# Fitting a nanobody to a schistosome fatty acid-binding protein

The surface this nanobody covers on the Schistosomatidae fatty acid-binding protein is a helical patch of tryptophan, proline, isoleucine and methionine, bordered by loops and strands carrying glycines and charged residues.

Target sequence: MSSFLGKWKLSETHNFDAVMSKLGVSWPIRQMGNTVTPTVTFTMDGDTMTMLTESTFKNLSVTFKFGEEFDEKTSDGRNVKSVVTKDSESKITQTQKDAKNTTVIVREIVGDTMKTTVTVDDVTAIRNYKRL

Starting nanobody: EVQLVESGGGLVQPGGSLRLSCAASGFTFSLILMVWVRQAPGKGLEWVATINPKSSLTDYVDSVQGRFTISRDNAKKSLYLQMNSLRAEDTAVYYCARHDSDDFFQKPEDLKRGQGTLVTVSS

Here is the predicted structure of the unmutated complex.
Amino acid sequence: MSSFLGKWKLSETHNFDAVMSKLGVSWPIRQMGNTVTPTVTFTMDGDTMTMLTESTFKNLSVTFKFGEEFDEKTSDGRNVKSVVTKDSESKITQTQKDAKNTTVIVREIVGDTMKTTVTVDDVTAIRNYKRL
Amino acid sequence: EVQLVESGGGLVQPGGSLRLSCAASGFTFSLILMVWVRQAPGKGLEWVATINPKSSLTDYVDSVQGRFTISRDNAKKSLYLQMNSLRAEDTAVYYCARHDSDDFFQKPEDLKRGQGTLVTVSS
Repeated sequence: MSSFLGKWKLSETHNFDAVMSKLGVSWPIRQMGNTVTPTVTFTMDGDTMTMLTESTFKNLSVTFKFGEEFDEKTSDGRNVKSVVTKDSESKITQTQKDAKNTTVIVREIVGDTMKTTVTVDDVTAIRNYKRL
Repeated sequence: EVQLVESGGGLVQPGGSLRLSCAASGFTFSLILMVWVRQAPGKGLEWVATINPKSSLTDYVDSVQGRFTISRDNAKKSLYLQMNSLRAEDTAVYYCARHDSDDFFQKPEDLKRGQGTLVTVSS
């Protein structure tokens, strides 16, 4: 998990508006989401990981243990049950579920890039981050 | 109670300019994402522009991009829309609205808005 630790800045985004639209996010909120370039900071204390997301629109922090379900309020306002699984030392999968949707977020470290995909049904966005 | 009062509408020639104002009360204006929406004759409500609490993020519907500027004054609890290079298709009742901070799924018709101000662009 050490490859995830540190600070990351959004550098590339594709099709994120389509994912937000699929989730039913209103136009004004989608415009905020399409414009911001958030940072994500991963820290670890024992077996507990914290993911801090910071942007000019909204700041969020989630704290979790791999494989253990937790409650999360997403940046787009959903209340979901989340689980993060460790696929490898450089790849994690987050599954967010509520009554309407299942959202799957895959994060993989490749060099100085955290490659991120966000999938809702048949719609996938790419949101890649660069290490700061 | 939430109150929003729009003003500044009127009759203007194509190519002209107007500045709309919105006075807000009954909520903490400085913490709220604000929008302008409009309704042309015989049409539904349309999003026009949005601005976040700190004015660091703004956006516009494609048809007004580059011609309209949204702004706010948090100390005066006021929202503005500067409309330049007006066209006949900009004719509408313009509404100021707040976007609910707890409901990211609102449609234009669900917004609490003022009574509107009429903008007529005609030669």

Numbering is sequential along each chain, with no antibody scheme. The binder's Leu33 and Val35 (CDR1), Trp47 (framework), and Thr50, Leu57 and Asp59 (CDR2) gather around the target helix running from Trp27 to Thr35. In CDR3, the binder's His99, Phe104 and Phe105 meet the start of that helix and the loops nearby.

Every structure and binding verdict here is computed rather than measured. Each design is built on the current lead, initially the starting nanobody, and compared with it.

## V35S/L57V

Q: Does V35S/L57V loosen the binder's hold?

A: Yes, the predicted hold is far weaker. Binder Val35 originally touches target Pro28, while Leu57 spans target Met32, Thr35, Val36, Thr56 and Phe57. Both replacements offer less nonpolar surface, but the variant cannot be placed reliably, so the cause is uncertain.

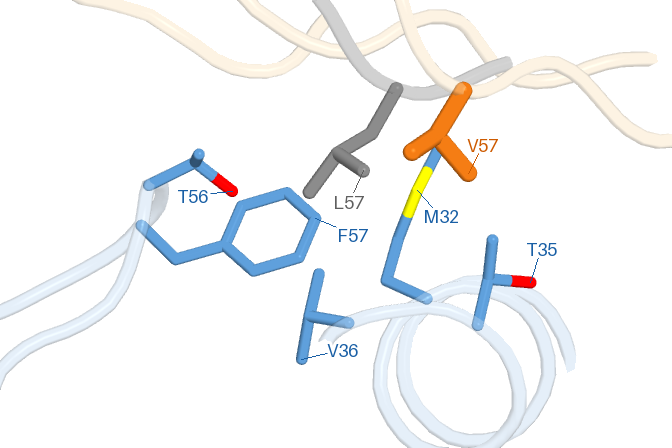
L57V near target Met32, Thr35 and Phe57, with the old side chain gray, the new one orange and target residues blue. Here and below, any dashes link polar atoms that lie close in one sampled model; a bond that most other predictions lack is treated as absent in the text.

## T50M/L57I

Q: Is T50M/L57I tolerated without loss of affinity?

A: Yes, and predicted affinity improves. Met50 keeps threonine's contacts with target Trp27, Pro28 and Met32 and adds Gln31, while Ile57 narrows its reach to target Met32 and Thr35. Binder Leu33 and Asn52 also gain helix contacts, suggesting a snugger fit. This becomes the current lead.

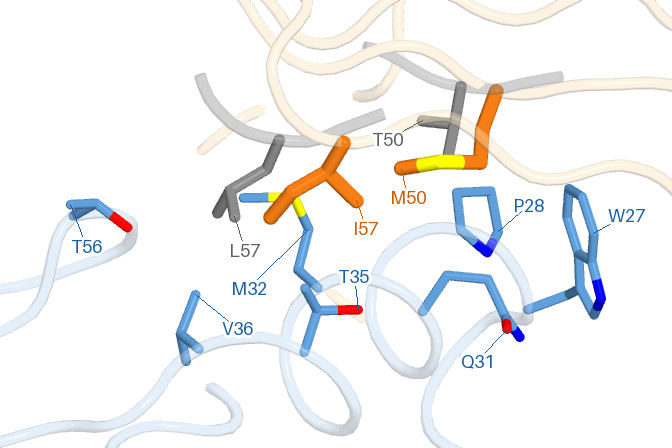
T50M/L57I beside target Trp27, Pro28, Gln31, Met32 and Thr35.

## L33I/V35L/F105L

Q: How does L33I/V35L/F105L alter the interaction?

A: The modelled interaction is diminished. Leu35 still touches target Pro28, but Ile33 loses it, and Leu105 lacks phenylalanine's reach to target Gly77 and Arg78. All remain hydrophobic, so shape probably matters.

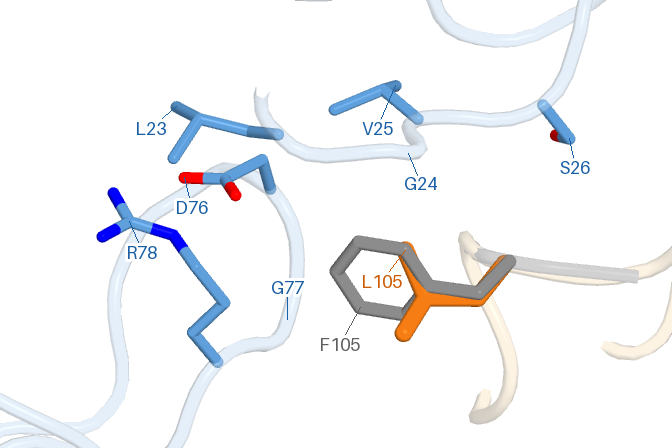
F105L beside target Gly24, Val25, Gly77 and Arg78.

## M50V/I57Y

Q: Does M50V/I57Y weaken the hold on the target?

A: Yes, the computed hold drops sharply. The shorter Val50 loses target Gln31 and Met32. Tyr57 hydrogen-bonds to their backbones, which apparently cannot offset packing lost here and at binder Leu33, Asn52 and Phe105.

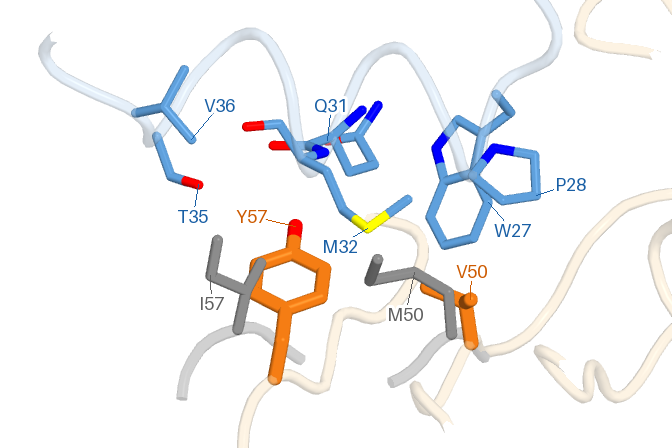
M50V/I57Y beside target Pro28, Gln31 and Met32.

## F105I/Q106L

Q: Can the binder take F105I/Q106L without losing affinity?

A: Yes, predicted affinity is about unchanged. Ile105 gives up most of the ring's contacts, while Leu106 reaches target Gly24. Binder Phe104 loses its hydrogen bonds to target Ser26, but Ser101 gains contacts with target Phe57 and Lys58, perhaps compensating. The current lead stays.

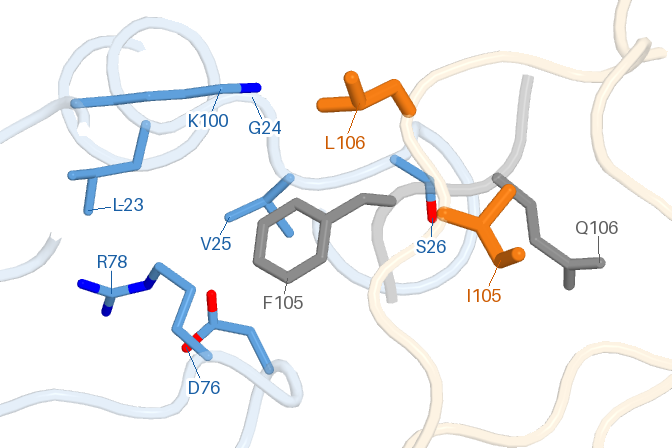
F105I/Q106L near target Gly24, Val25 and Ser26.

## M50F/I57L

Q: What does M50F/I57L do to the interaction?

A: It weakens the predicted interaction. Phe50 meets the same residues as methionine, and Leu57 trades target Thr35 for Val36. Binder Val35, Asn52 and Val61 lose their helix contacts, hinting that the pair seats less comfortably.

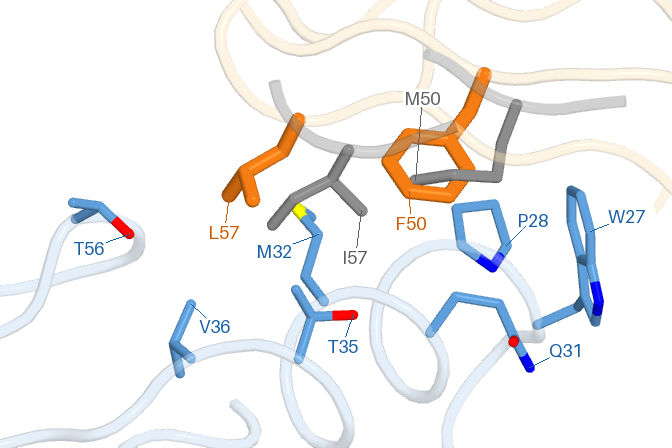
M50F/I57L beside target Trp27, Met32, Thr35 and Val36.

## I57D/D59E/F105N

Q: Does I57D/D59E/F105N reduce the binder's grip?

A: Yes, the expected grip is much reduced. Asp57 and Asn105 exchange nonpolar packing for hydrogen bonds to target Thr35 and the Gly24 backbone, respectively, while Glu59 keeps aspartate's partners. Polar groups must shed water to form such bonds, which may make this a poor trade.

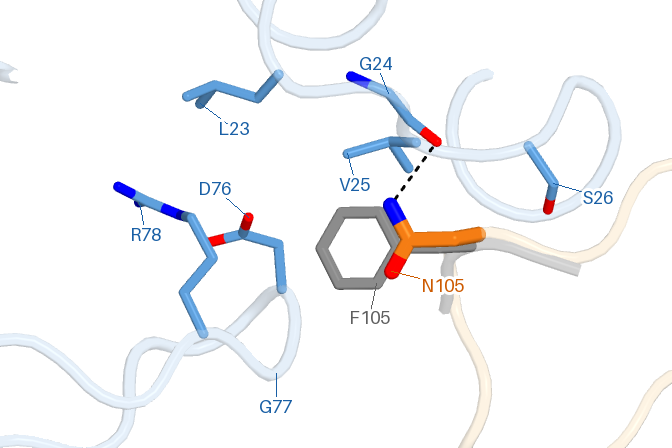
F105N near target Gly24, Val25 and Gly77.

## V35Y/D102I/F105Y

Q: Is affinity preserved with V35Y/D102I/F105Y?

A: No, predicted affinity falls steeply. In the current lead, Val35 rests against target Pro28, Phe105 lies across target Gly24, Val25, Gly77 and Arg78, and Asp102 has no consistent partner. Tyr35 might crowd the helix, but no dependable bound arrangement emerges to check this.

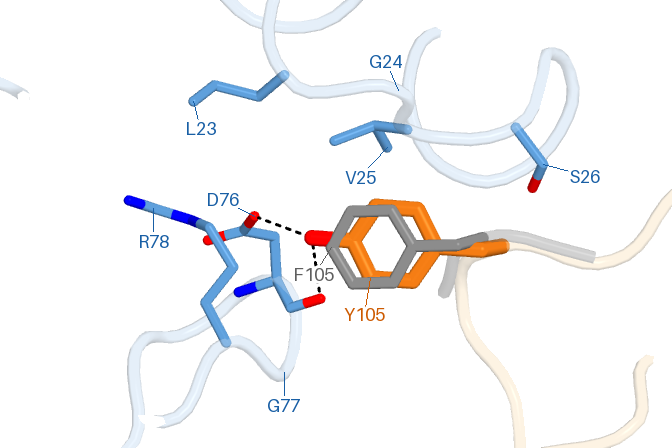
F105Y with target Gly24, Val25, Gly77 and Arg78.

## I57Q/F104D/F105T

Q: How does I57Q/F104D/F105T change the interaction?

A: The computed interaction is weaker. Gln57 hydrogen-bonds to target Gln31 and Thr35, and Asp104 forms a salt bridge with target Lys58. However, removing both CDR3 rings sacrifices packing against target Val25, Phe57, Ser75, Gly77 and Arg78, plausibly the larger effect.

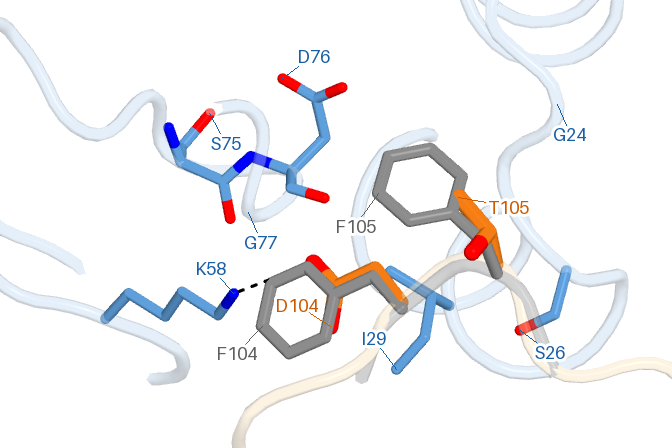
F104D/F105T near target Gly24, Ser26, Lys58 and Gly77.

## H99L/Q106A

Q: Does H99L/Q106A loosen the hold?

A: No, the predicted hold is essentially unaffected. Leu99 loses histidine's hydrogen bond to target Ser26 but stays against Pro28 and Ile29, suggesting that bond is dispensable. Binder residue 106 only grazes target Ser26 either way. Neither edit is carried forward.

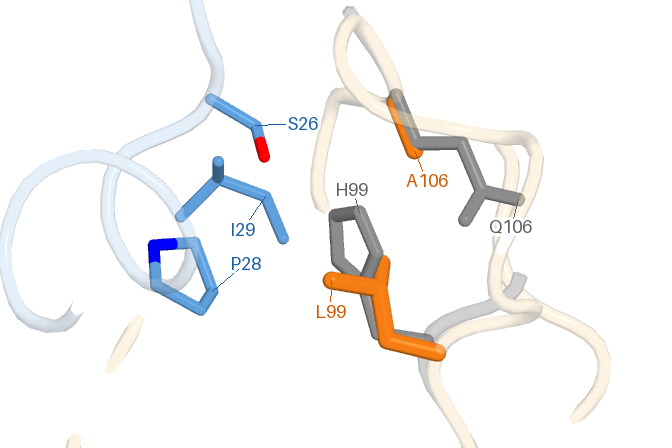
H99L/Q106A beside target Ser26, Pro28 and Ile29.

## D59G/F105D

Q: Is D59G/F105D tolerated without loss of affinity?

A: Yes, and modelled affinity rises. Gly59 largely lets go of target Trp27 and Gln31, and Asp105 gives up the ring's packing. Binder Phe104 takes over target Gly24, Val25 and Arg78 while leaving Ile29 and Phe57. One ring may suffice there, though the contacts do not clearly explain the gain. This becomes the current lead.

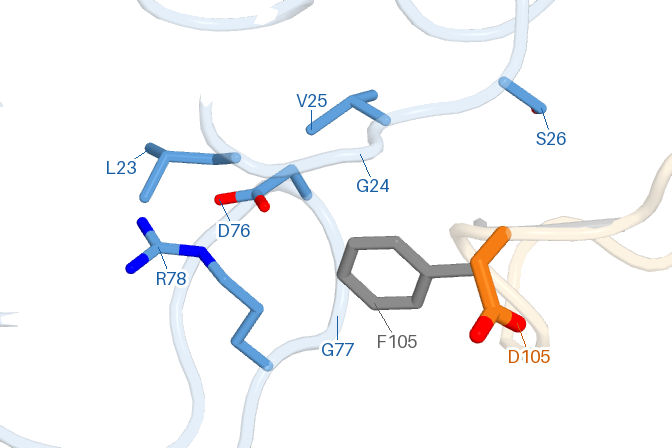
F105D near target Gly24, Val25, Ser26 and Arg78.

## V35W/M50Y

Q: What effect does V35W/M50Y have on the interaction?

A: The predicted interaction is greatly diminished. Binder Val35 and Met50 both touch target Pro28, so two large rings may overfill that space. This remains an inference, since the variant's placement is unreliable.

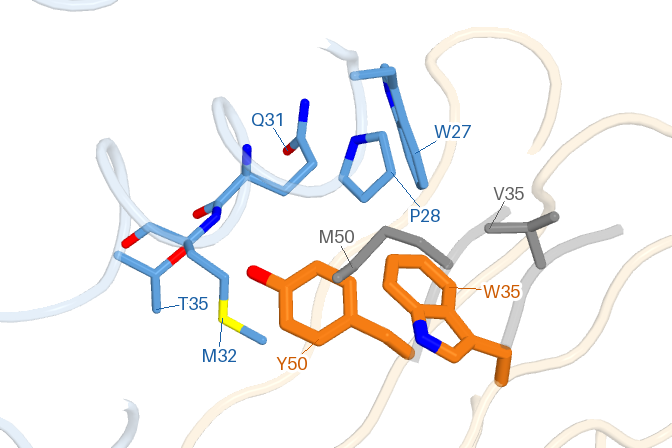
V35W/M50Y with target Trp27, Pro28 and Met32.

## S101W/D102W

Q: Does S101W/D102W reduce how well the binder holds on?

A: Yes, the computed hold is reduced. In CDR3, Trp101 leans on target Lys58, which serine only brushes, but Trp102 finds no lasting partner. Losing Asp102's salt bridge to that lysine is a likely cost.

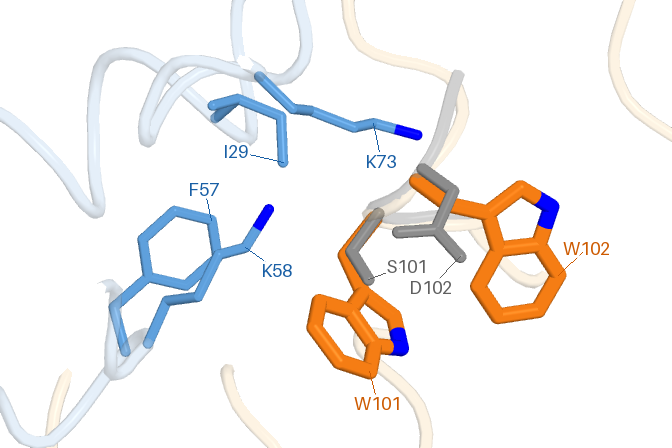
S101W/D102W near target Phe57, Lys58 and Lys73.

## M50T/I57L/G59D

Q: Is affinity maintained with M50T/I57L/G59D?

A: No, predicted affinity declines. With these starting residues restored, Thr50 keeps methionine's partners, Leu57 regains target Val36, Thr56 and Phe57, and Asp59 meets target Gln31. Binder Leu33 loses target Pro28 and Asn52 loses target Met32, so the wider reach may come with poorer seating.

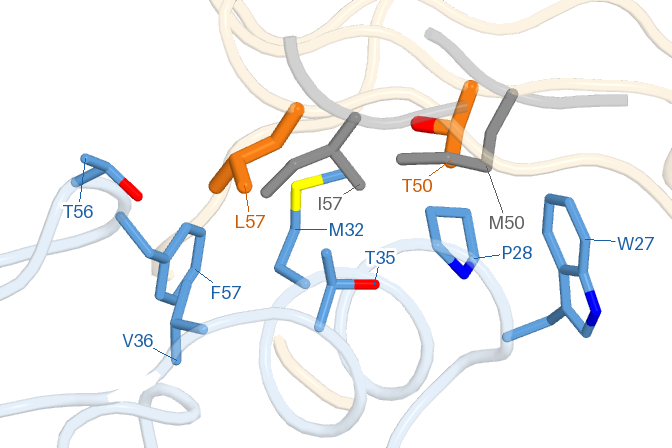
M50T/I57L beside target Pro28, Met32, Val36 and Phe57.

## I57R/S101R/D102R

Q: How does I57R/S101R/D102R alter the interaction?

A: The modelled interaction is far weaker. Arg57 retains isoleucine's partners and Arg101 touches target Ile29 and Phe57, but Arg102 forfeits the salt bridge to target Lys58. Added positive charge near that lysine probably brings repulsion too.

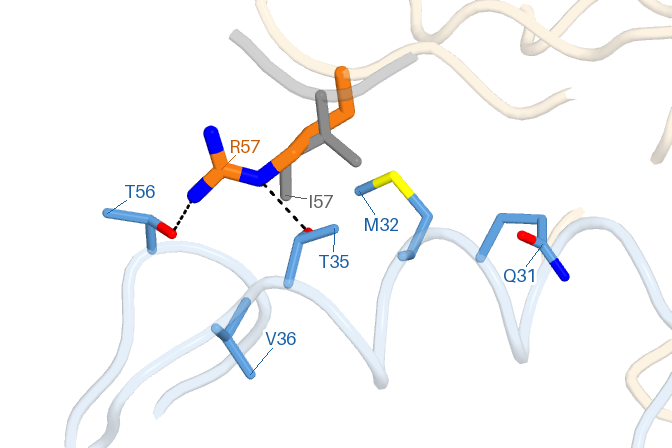
I57R beside target Gln31, Met32 and Thr35.

## M50T/H99I/F104Y

Q: Does M50T/H99I/F104Y weaken the binder's hold?

A: No, the predicted hold becomes firmer. Tyr104 keeps phenylalanine's contacts and adds a hydrogen bond to target Lys100. Ile99 covers target Pro28 and Ile29 without histidine's hydrogen bond, and Thr50 retains methionine's partners. Binder Ser101 and Asp102 gain backbone hydrogen bonds with target Lys58 and Lys73, respectively. No single edit can be credited, and all three enter the current lead.

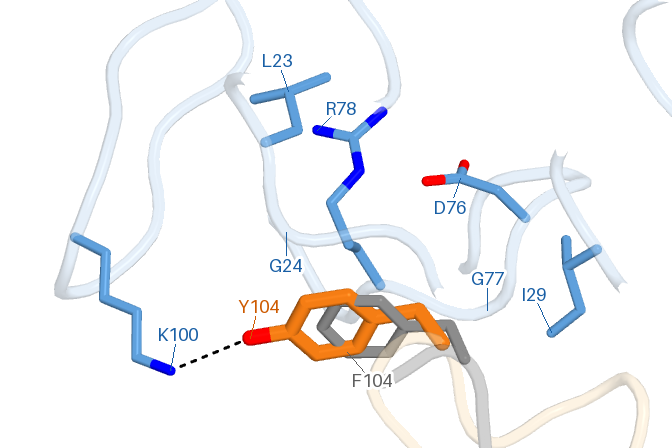
F104Y near target Gly24, Gly77, Arg78 and Lys100.

## L57I/D59G/H99I/F104Y/F105D

That last design is the best overall, with predicted binding far stronger than the start's. It carries five net edits, with binder position 50 back at threonine.

Final nanobody: EVQLVESGGGLVQPGGSLRLSCAASGFTFSLILMVWVRQAPGKGLEWVATINPKSSITGYVDSVQGRFTISRDNAKKSLYLQMNSLRAEDTAVYYCARIDSDDYDQKPEDLKRGQGTLVTVSS

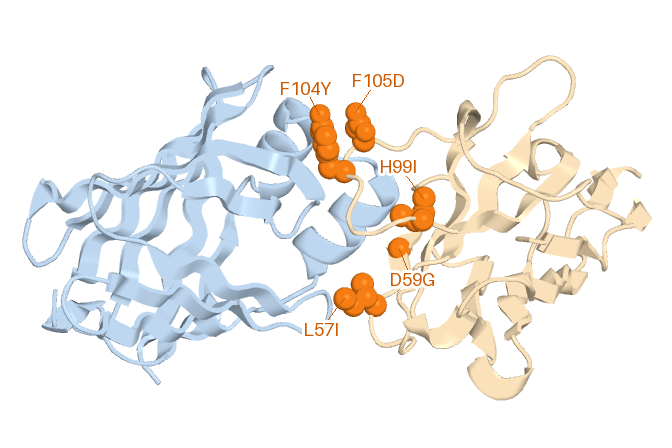
The whole final complex, with the target pale blue, the binder pale orange and side chains that differ from the start as orange spheres.

## What this target wants

Along the target helix, the predictions favor moderately sized, mostly nonpolar side chains alongside the binder's Trp47: Leu33, Val35, threonine or methionine at 50, and isoleucine at 57 and 99. Binder position 59 can do without a side chain.

In CDR3, they favor an aromatic residue at 104 that lies over target Gly24, Val25, Gly77 and Arg78 while its backbone hydrogen-bonds to target Ser26. Nearby acids suit the target's lysines: in the final model, binder Asp102 pairs with target Lys58, and binder Asp105 with target Lys100.

The predictions argue against large rings at binder positions 35 and 50, charged residues at 57, tryptophans or arginines at 101 and 102, and removing both rings at 104 and 105. Because every design combines edits, these warnings are firmest for the combinations tried.